# Antibody Fv substitutions at an interface with an aryl-sulfate sulfotransferase

Target, an aryl-sulfate sulfotransferase from Alphaproteobacteria (possibly a single domain): MIRKHSISLHGHRTSFSLEDAFWQEIRTIADHRQMPIASLIAEIDSNRRPDCNLSSALRLYVLDWLKGTLAS

Starting antibody Fv: VH: EVQLVQSGGDLVQPGGSLRLSCAVSGFTVSDYRMTWVRQAPGRGLEWVSLINLRGNANYADSVKGRFTISRDNSKNTLYLQMNSLRVEDTAVYYCARIVESESLYDYIAYWGQGTLVTVSS VL: DIQMTQSPSALSASVGDRVTITCQASQDIYMGLNWYQQKPGKAPKLLIYDASTLQTGVPSRFSGGGSGTDFTFTISSLQPEDIATYYCHQGFTYRSTFGQGTKVELK

Predicted structure:
């Protein structure tokens, strides 16, 4: 199920939409990295390519994380 | 409805050990990130430790290796085990529940009543 | 760790005065700034989270503003029950940090 989420970054409210499975992985990664979820999302947002929206950047981050976990 | 009730404060000598307890009601202790914050007499607030939903702990440098945060889900209780206590650990210790806002930022809305730990020879 | 610099350390004001406290973070914490009130012998009480959002039950004379590194806290008209120490707090990292506090006294 896709759900909409909001965060205030850069003085503006930013929305993104994720499937519940991806959202739960983002939360799990934040817990593993020992950081609040806003901090993780801010990091991902600041590093994303200009042509990649935040929802896509978050999904790609989860993909890269899981691929790195499996490769180790 | 949400309550955090603390116990276990005492006067101890340097090098001693003490376990602080924080019995919670109105929520399940494992469903939220929980934290300890302390305040030395006449001083400001200092973060001590945090336990996340997965049970992973983080500690302030001043207590790392000496303090252990843990929880017992069957008793709905948060603990702080304090070993190798030092005079500078003298403080009122607060347990607290972390709340995530709708904008995904963390804040502390629920605090225990505080318990005094005095480390003195 | 993120340093939180709070100013002033203490102030005296009269009932009805406007009180302003500032808080500066050593790095960008976006909107992750909270304000607490603490009276002697009591646990801190949350007043404001997400820089400017009032906690339920907090009187509207309290307000907060700012983002990034520079934040303000305002009591629009000081009341006798507002005599307390006020702390800013960043919840943007797990190793959260508090300002040193501002003691507000009645003149």

The site comprised strand residues S6 to L9, R13 and F16, the H10–G11 loop, a helix bearing W23, R27 and D31, and the Q34–P36 loop leading into a second helix (I37 to A42). Heavy- and light-chain positions carry the prefixes H: and L:, and unprefixed residues belong to the target. Numbering is sequential along each chain and follows no antibody scheme.

In the starting design, CDR-H3 placed H:L104 among I7, F16, W23, I37 and A38, with H:Y105 beside the strand. CDR-H2 lay near D31, and the light chain spanned the two loops and the second helix. All structures and effects described here came from computation, not from experiment. Each variant was built on the best design so far and compared with it.

## The heavy-chain loops and CDR-L3

Variant 1 combined R to Q at position H:54 with Y to N at position H:105, and was predicted to bind much worse. H:R54 had hydrogen-bonded to T28 and rested against D31, while H:Y105 had bonded to the S8 backbone and covered A38. The variant could not be placed reliably on the target. Losing a positive charge near D31 or a ring over A38 could each have contributed.

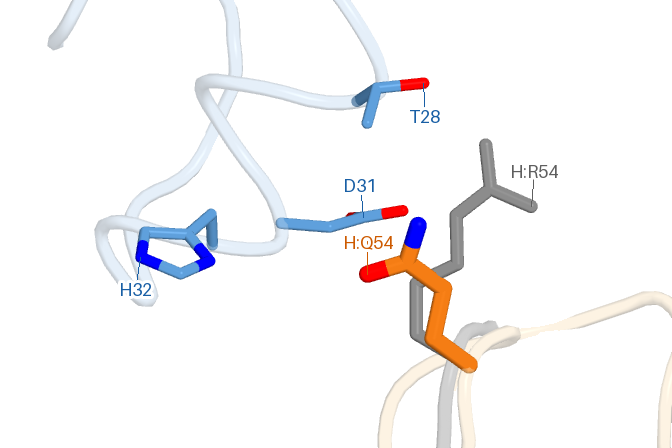
R to Q at position H:54 near T28, D31 and H32, overlaid on the earlier pose, with the old side chain gray, the new one orange and target residues blue. Throughout, dashed lines are the polar contacts of just the one model drawn; some don't hold up in repeat predictions, and the text doesn't count them.

Variant 2 introduced L to F at position H:53 and F to Y at position L:92, and computed binding fell sharply. Position H:53 remained marginal to the interface. L:F92 had lain against S39 and A42, whereas the tyrosine kept S39, bonded to it through its own backbone and lost A42. New contacts from H:S103 to I7 and from L:M31 to G11 did not compensate. The added hydroxyl may have suited the helix surface poorly, but the contacts did not explain so large a drop.

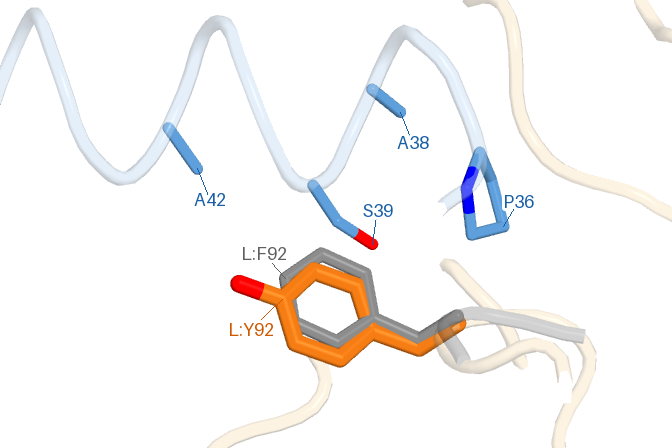
F to Y at position L:92, with P36, A38, S39 and A42.

With E to G at position H:102 and F to W at position L:92, variant 3 was also predicted to bind far worse. H:E102 had only grazed S6, and no dependable model of the new complex emerged. Tryptophan may have been too bulky for the surface at S39 and A42, or glycine may have loosened CDR-H3.

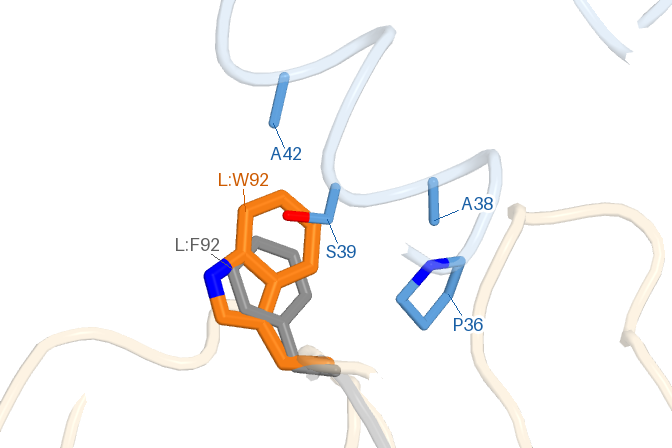
F to W at position L:92, overlaid on the earlier pose beside P36, A38, S39 and A42.

Variant 4, D to N at position H:106 with Y to D at position L:94, left computed binding about the same. The asparagine met P36 as the aspartate had, suggesting that this contact needed no charge. L:D94 gave up the tyrosine's contact with P36, retained Q34 and M35, and hydrogen-bonded to the M35 backbone. Elsewhere, H:R33 formed a salt bridge with D31 and H:N56 bonded to the D31 backbone. These polar gains may have balanced the lost ring.

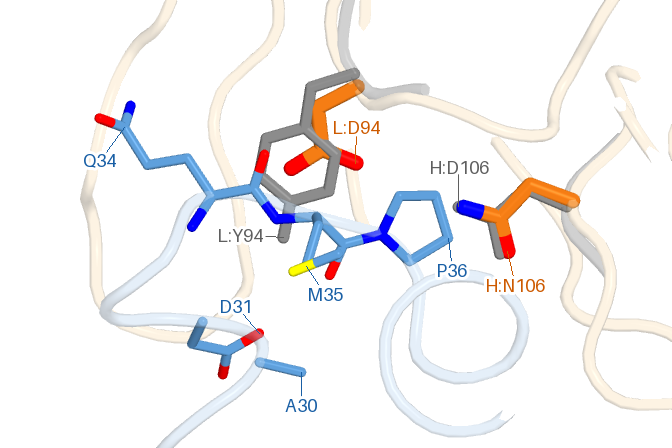
Y to D at position L:94 and D to N at position H:106, with A30, D31, Q34, M35 and P36.

In variant 5, E to Q at position H:100 and F to D at position L:92 lowered computed binding greatly. The first removed the charge that had paired with R27, and the second put a carboxylate where a nonpolar ring had covered A42. Either was a plausible cause, and the variant's placement was too uncertain to show new contacts. The starting design remained the best design so far.

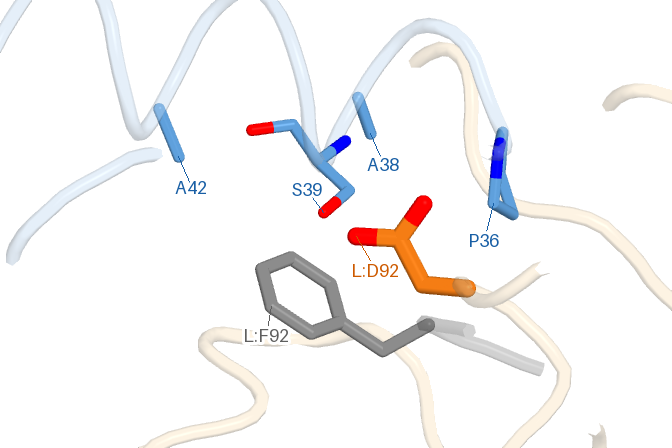
F to D at position L:92, overlaid on the earlier pose beside P36, A38, S39 and A42.

## The loops at H10 and Q34

Variant 6 carried N to T at position H:58 and Y to H at position L:30, and was predicted to bind better. H:N58 had scarcely reached Q34, but the threonine hydrogen-bonded to it. L:H30 preserved the tyrosine's contacts with L9 and H10, lost A42 and added a hydrogen bond to the H10 backbone. An imidazole offers both a flat face and polar nitrogens, which may suit a loop with exposed backbone. The gain came although H:L104 lost its packing and backbone bond with A38. Both substitutions were carried forward, with their separate shares unresolved.

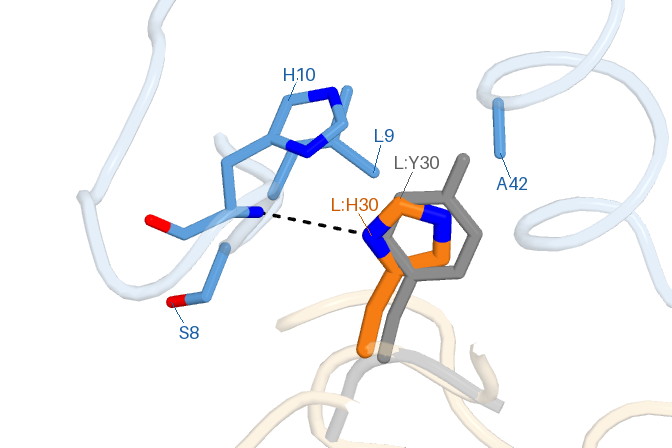
Y to H at position L:30, with S8, L9, H10 and A42.

Variant 7 paired R to Y at position H:33 with T to W at position L:93, and computed binding dropped steeply. The original residues had made only glancing contact with D31 and P36, respectively, and the variant had no trustworthy modelled position. Large rings may have crowded the interface or disturbed the antibody's loops, though the earlier contacts offered little explanation.

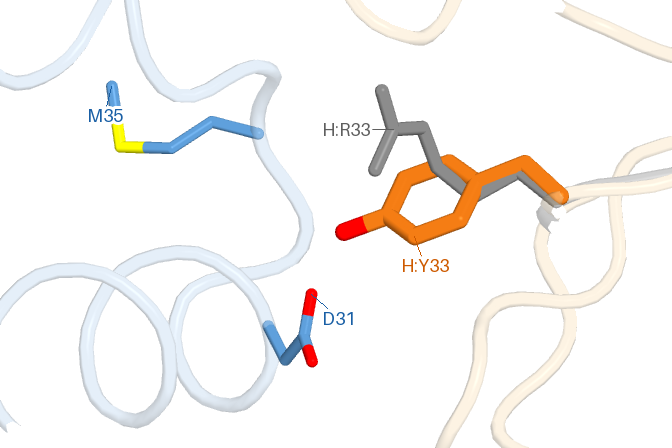
R to Y at position H:33, overlaid on the earlier pose beside D31 and M35.

## CDR-H3 along the strand

Variant 8, Y to K at position H:105 with M to H at position L:31, was predicted to bind much worse. In the best design so far, H:Y105 lay against I7 and A38 and bonded to the S8 backbone, while L:M31 touched S8. The new contacts could not be established. A flexible, charged lysine was probably a poor replacement for a ring among nonpolar residues, although the light-chain change may also have mattered.

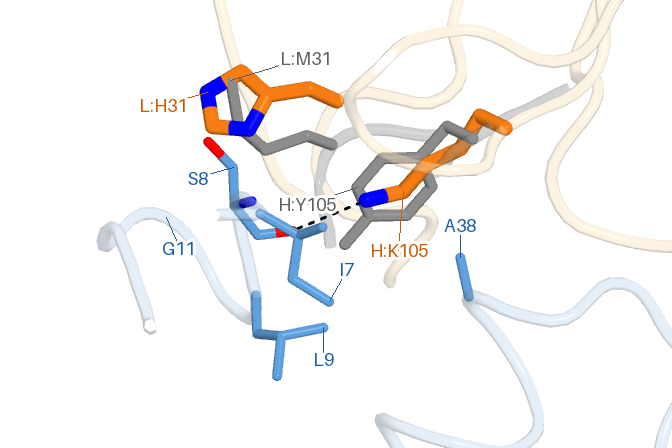
Y to K at position H:105 and M to H at position L:31, with I7, S8, L9, G11 and A38.

Variant 9 combined L to G at position H:53 with Y to H at position H:105, and computed binding was essentially unchanged. The glycine lost only a faint contact with D31. H:H105 no longer met I7 but kept A38 and the bond to the S8 backbone, and H:S103 gained hydrogen bonds to S8. Unlike asparagine or lysine, histidine retained an aromatic ring, which may explain why it was tolerated. The variant was not carried forward.

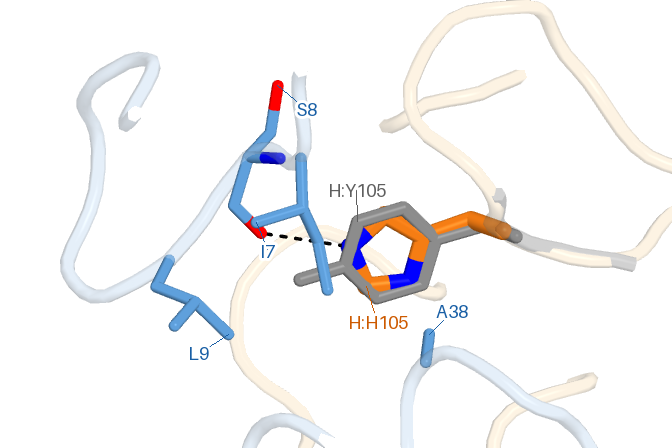
Y to H at position H:105, with I7, S8, L9 and A38.

Variant 10 introduced S to D at position H:103 and T to K at position L:93, and was predicted to bind about as well as the best design so far. The serine had only brushed S6, I7 and R13. The aspartate lay against I7 and S8 and hydrogen-bonded to S8, including its backbone, while L:K93 bonded to S39. The cost of taking these charged groups out of water may have offset the added bonds, and neither substitution was retained at this stage.

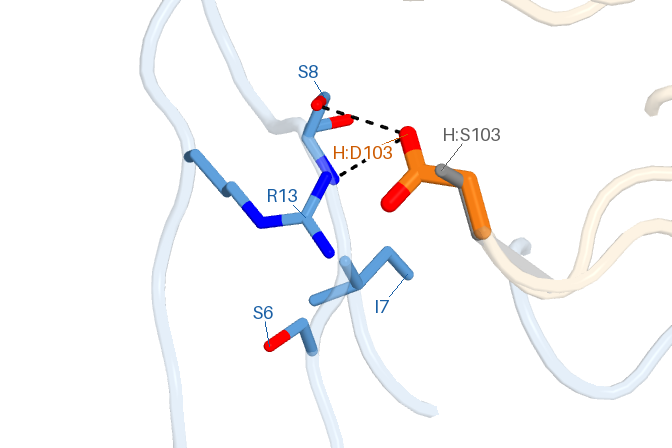
S to D at position H:103, with S6, I7, S8 and R13.

With L to I at position H:104 and Y to N at position H:105, variant 11 showed a large fall in computed binding. H:L104 had nestled among I7, F16, W23 and I37, and the altered loop yielded no credible bound arrangement. Isoleucine branches closer to the backbone and may have fitted this pocket less well. However, the asparagine had also appeared in variant 1 and could have accounted for the loss alone.

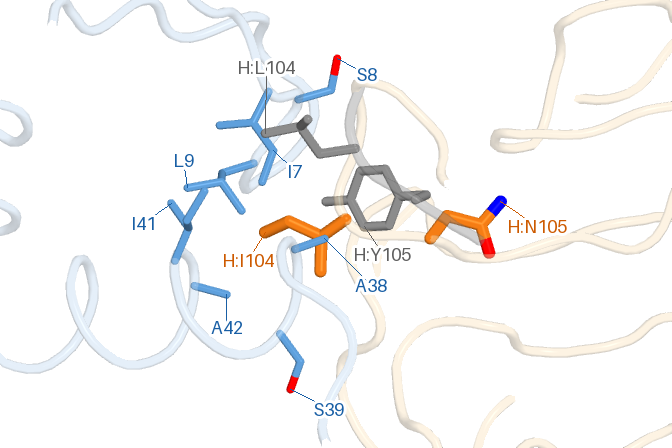
L to I at position H:104 and Y to N at position H:105, overlaid on the earlier pose with I7, S8, L9, A38, S39, I41 and A42.

## CDR-H2 and the flanks of the site

Variant 12, R to H at position H:54 with A to F at position H:57, produced no clear change in computed binding. H:R54 by then only rested against D31. The histidine hydrogen-bonded to D31 and touched T28 as well, and H:N52 gained packing with D31, so arginine appeared replaceable here. Position H:57 bonded to Q34 through its backbone before and after, and the phenyl ring added no contact. The best design so far stood.

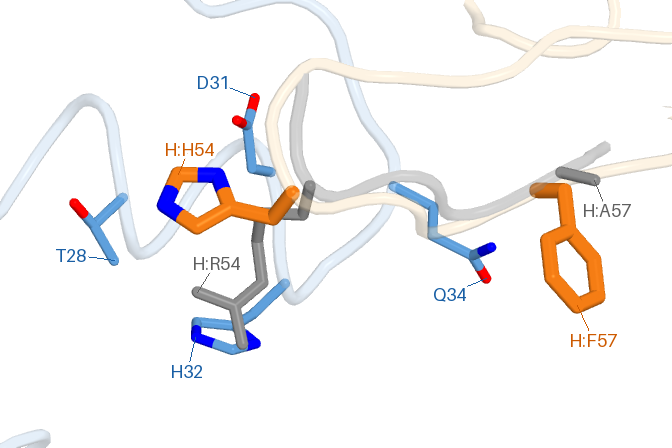
R to H at position H:54 and A to F at position H:57, with T28, D31, H32 and Q34.

Variant 13 combined N to L at position H:56 with S to D at position H:103, and computed binding went up. The leucine lay against Q34 as the asparagine had, but with a nonpolar surface. H:D103 turned the serine's faint contacts into a hydrogen bond with S8 and a salt bridge with R13. That bridge had been absent in variant 10, so the gain may have reflected the charge pairing, the leucine or both. The two substitutions were carried forward.

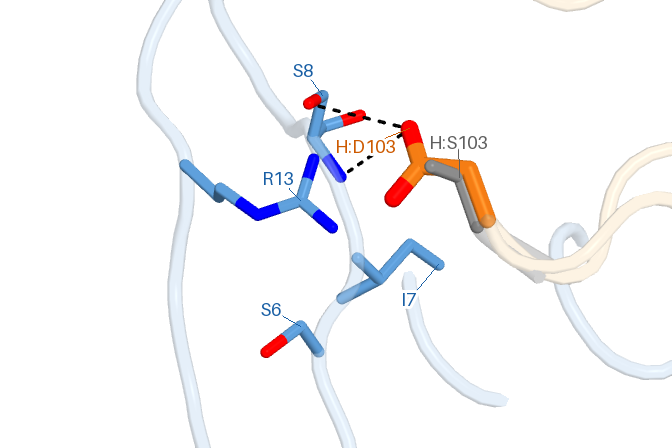
S to D at position H:103, shown with S6, I7, S8 and R13.

Variant 14 carried N to D at position H:52 and E to I at position H:100, and was predicted to bind far worse. H:N52 had hydrogen-bonded to the D31 backbone, whereas the aspartate, a poor donor with the same charge as D31, hardly reached D31 or Q34. H:I100 lost the R27 salt bridge and only skimmed I37. H:L56 also lost Q34 and H:L104 lost I7, although the L:F92 backbone gained a bond to S39. As in variant 5, removal of the H:100 charge accompanied a large loss.

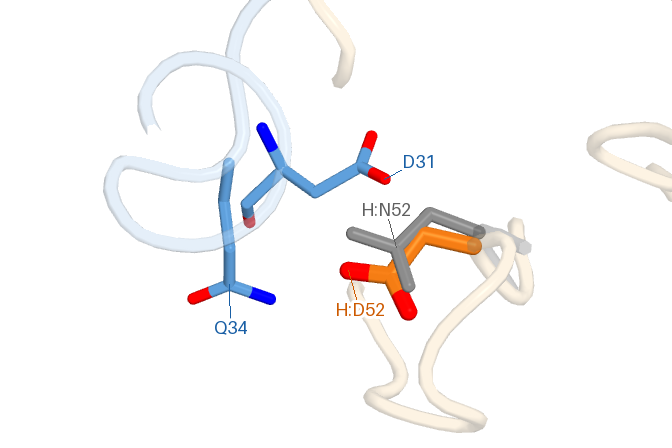
N to D at position H:52, with D31 and Q34.

Variant 15 made two reversions, D to S at position H:103 and H to Y at position L:30, and computed binding went down. The serine lost the S8 hydrogen bond and the R13 salt bridge. The tyrosine regained A42 but lost the bond to the H10 backbone. H:L104 recovered A38, while both it and H:Y105 lost I7. Because H:L56 and H:T58 remained, the result supported a contribution from H:D103, L:H30 or both.

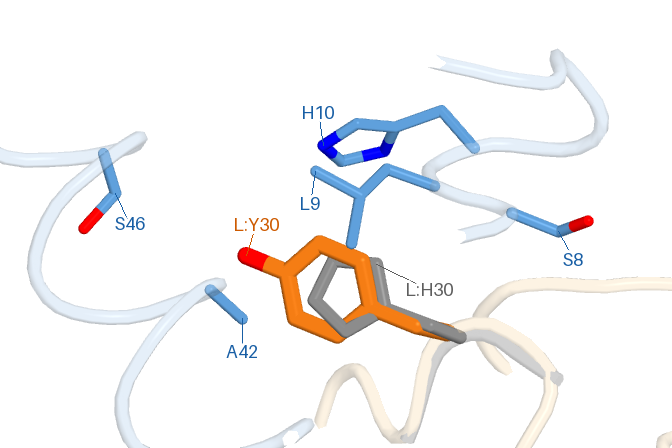
H to Y at position L:30, with S8, L9, H10, A42 and S46.

## The final design and the target's preferences

Variant 13 was the best design overall. It differed from the start by H:L56, H:T58, H:D103 and L:H30, and was predicted to bind better, with a confidently modelled interface.

Final design: VH: EVQLVQSGGDLVQPGGSLRLSCAVSGFTVSDYRMTWVRQAPGRGLEWVSLINLRGLATYADSVKGRFTISRDNSKNTLYLQMNSLRVEDTAVYYCARIVESEDLYDYIAYWGQGTLVTVSS VL: DIQMTQSPSALSASVGDRVTITCQASQDIHMGLNWYQQKPGKAPKLLIYDASTLQTGVPSRFSGGGSGTDFTFTISSLQPEDIATYYCHQGFTYRSTFGQGTKVELK

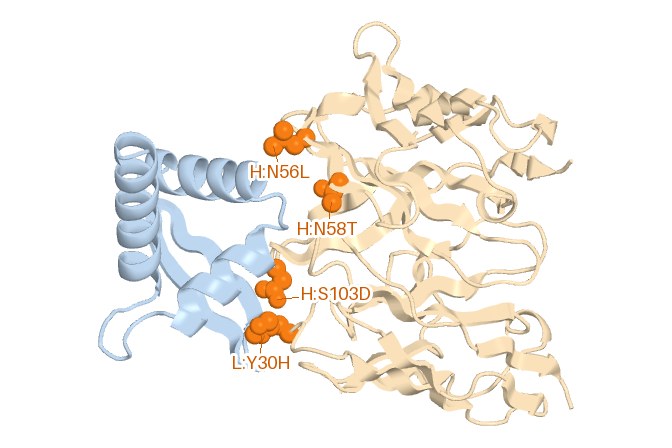
The whole final complex, with the target pale blue, the binder pale orange and side chains that differ from the start as orange spheres.

Substitutions were always tested in pairs, so preferences at single positions remained inferences. At the center, the predictions favored leucine at H:104 against I7, W23 and I37, a hydrogen-bonding ring (tyrosine or histidine) at H:105 beside S8 and A38, and phenylalanine at L:92 over S39 and A42. Around this core, they favored acids at H:100 and H:103 facing R27 and R13, and neutral hydrogen-bonding residues, H:N52 and L:H30, facing the D31 and H10 backbones. Beside Q34, they favored leucine at H:56 and threonine at H:58.

Positions H:54, H:57, L:94 and H:106 accepted the particular alternatives in variants 4 and 12 without predicted gain. The predictions argued against losing the ring at H:105 or the charge at H:100, replacing L:F92, placing an acid at H:52, and adding bulky aromatics at the marginal positions H:33, H:53 and L:93.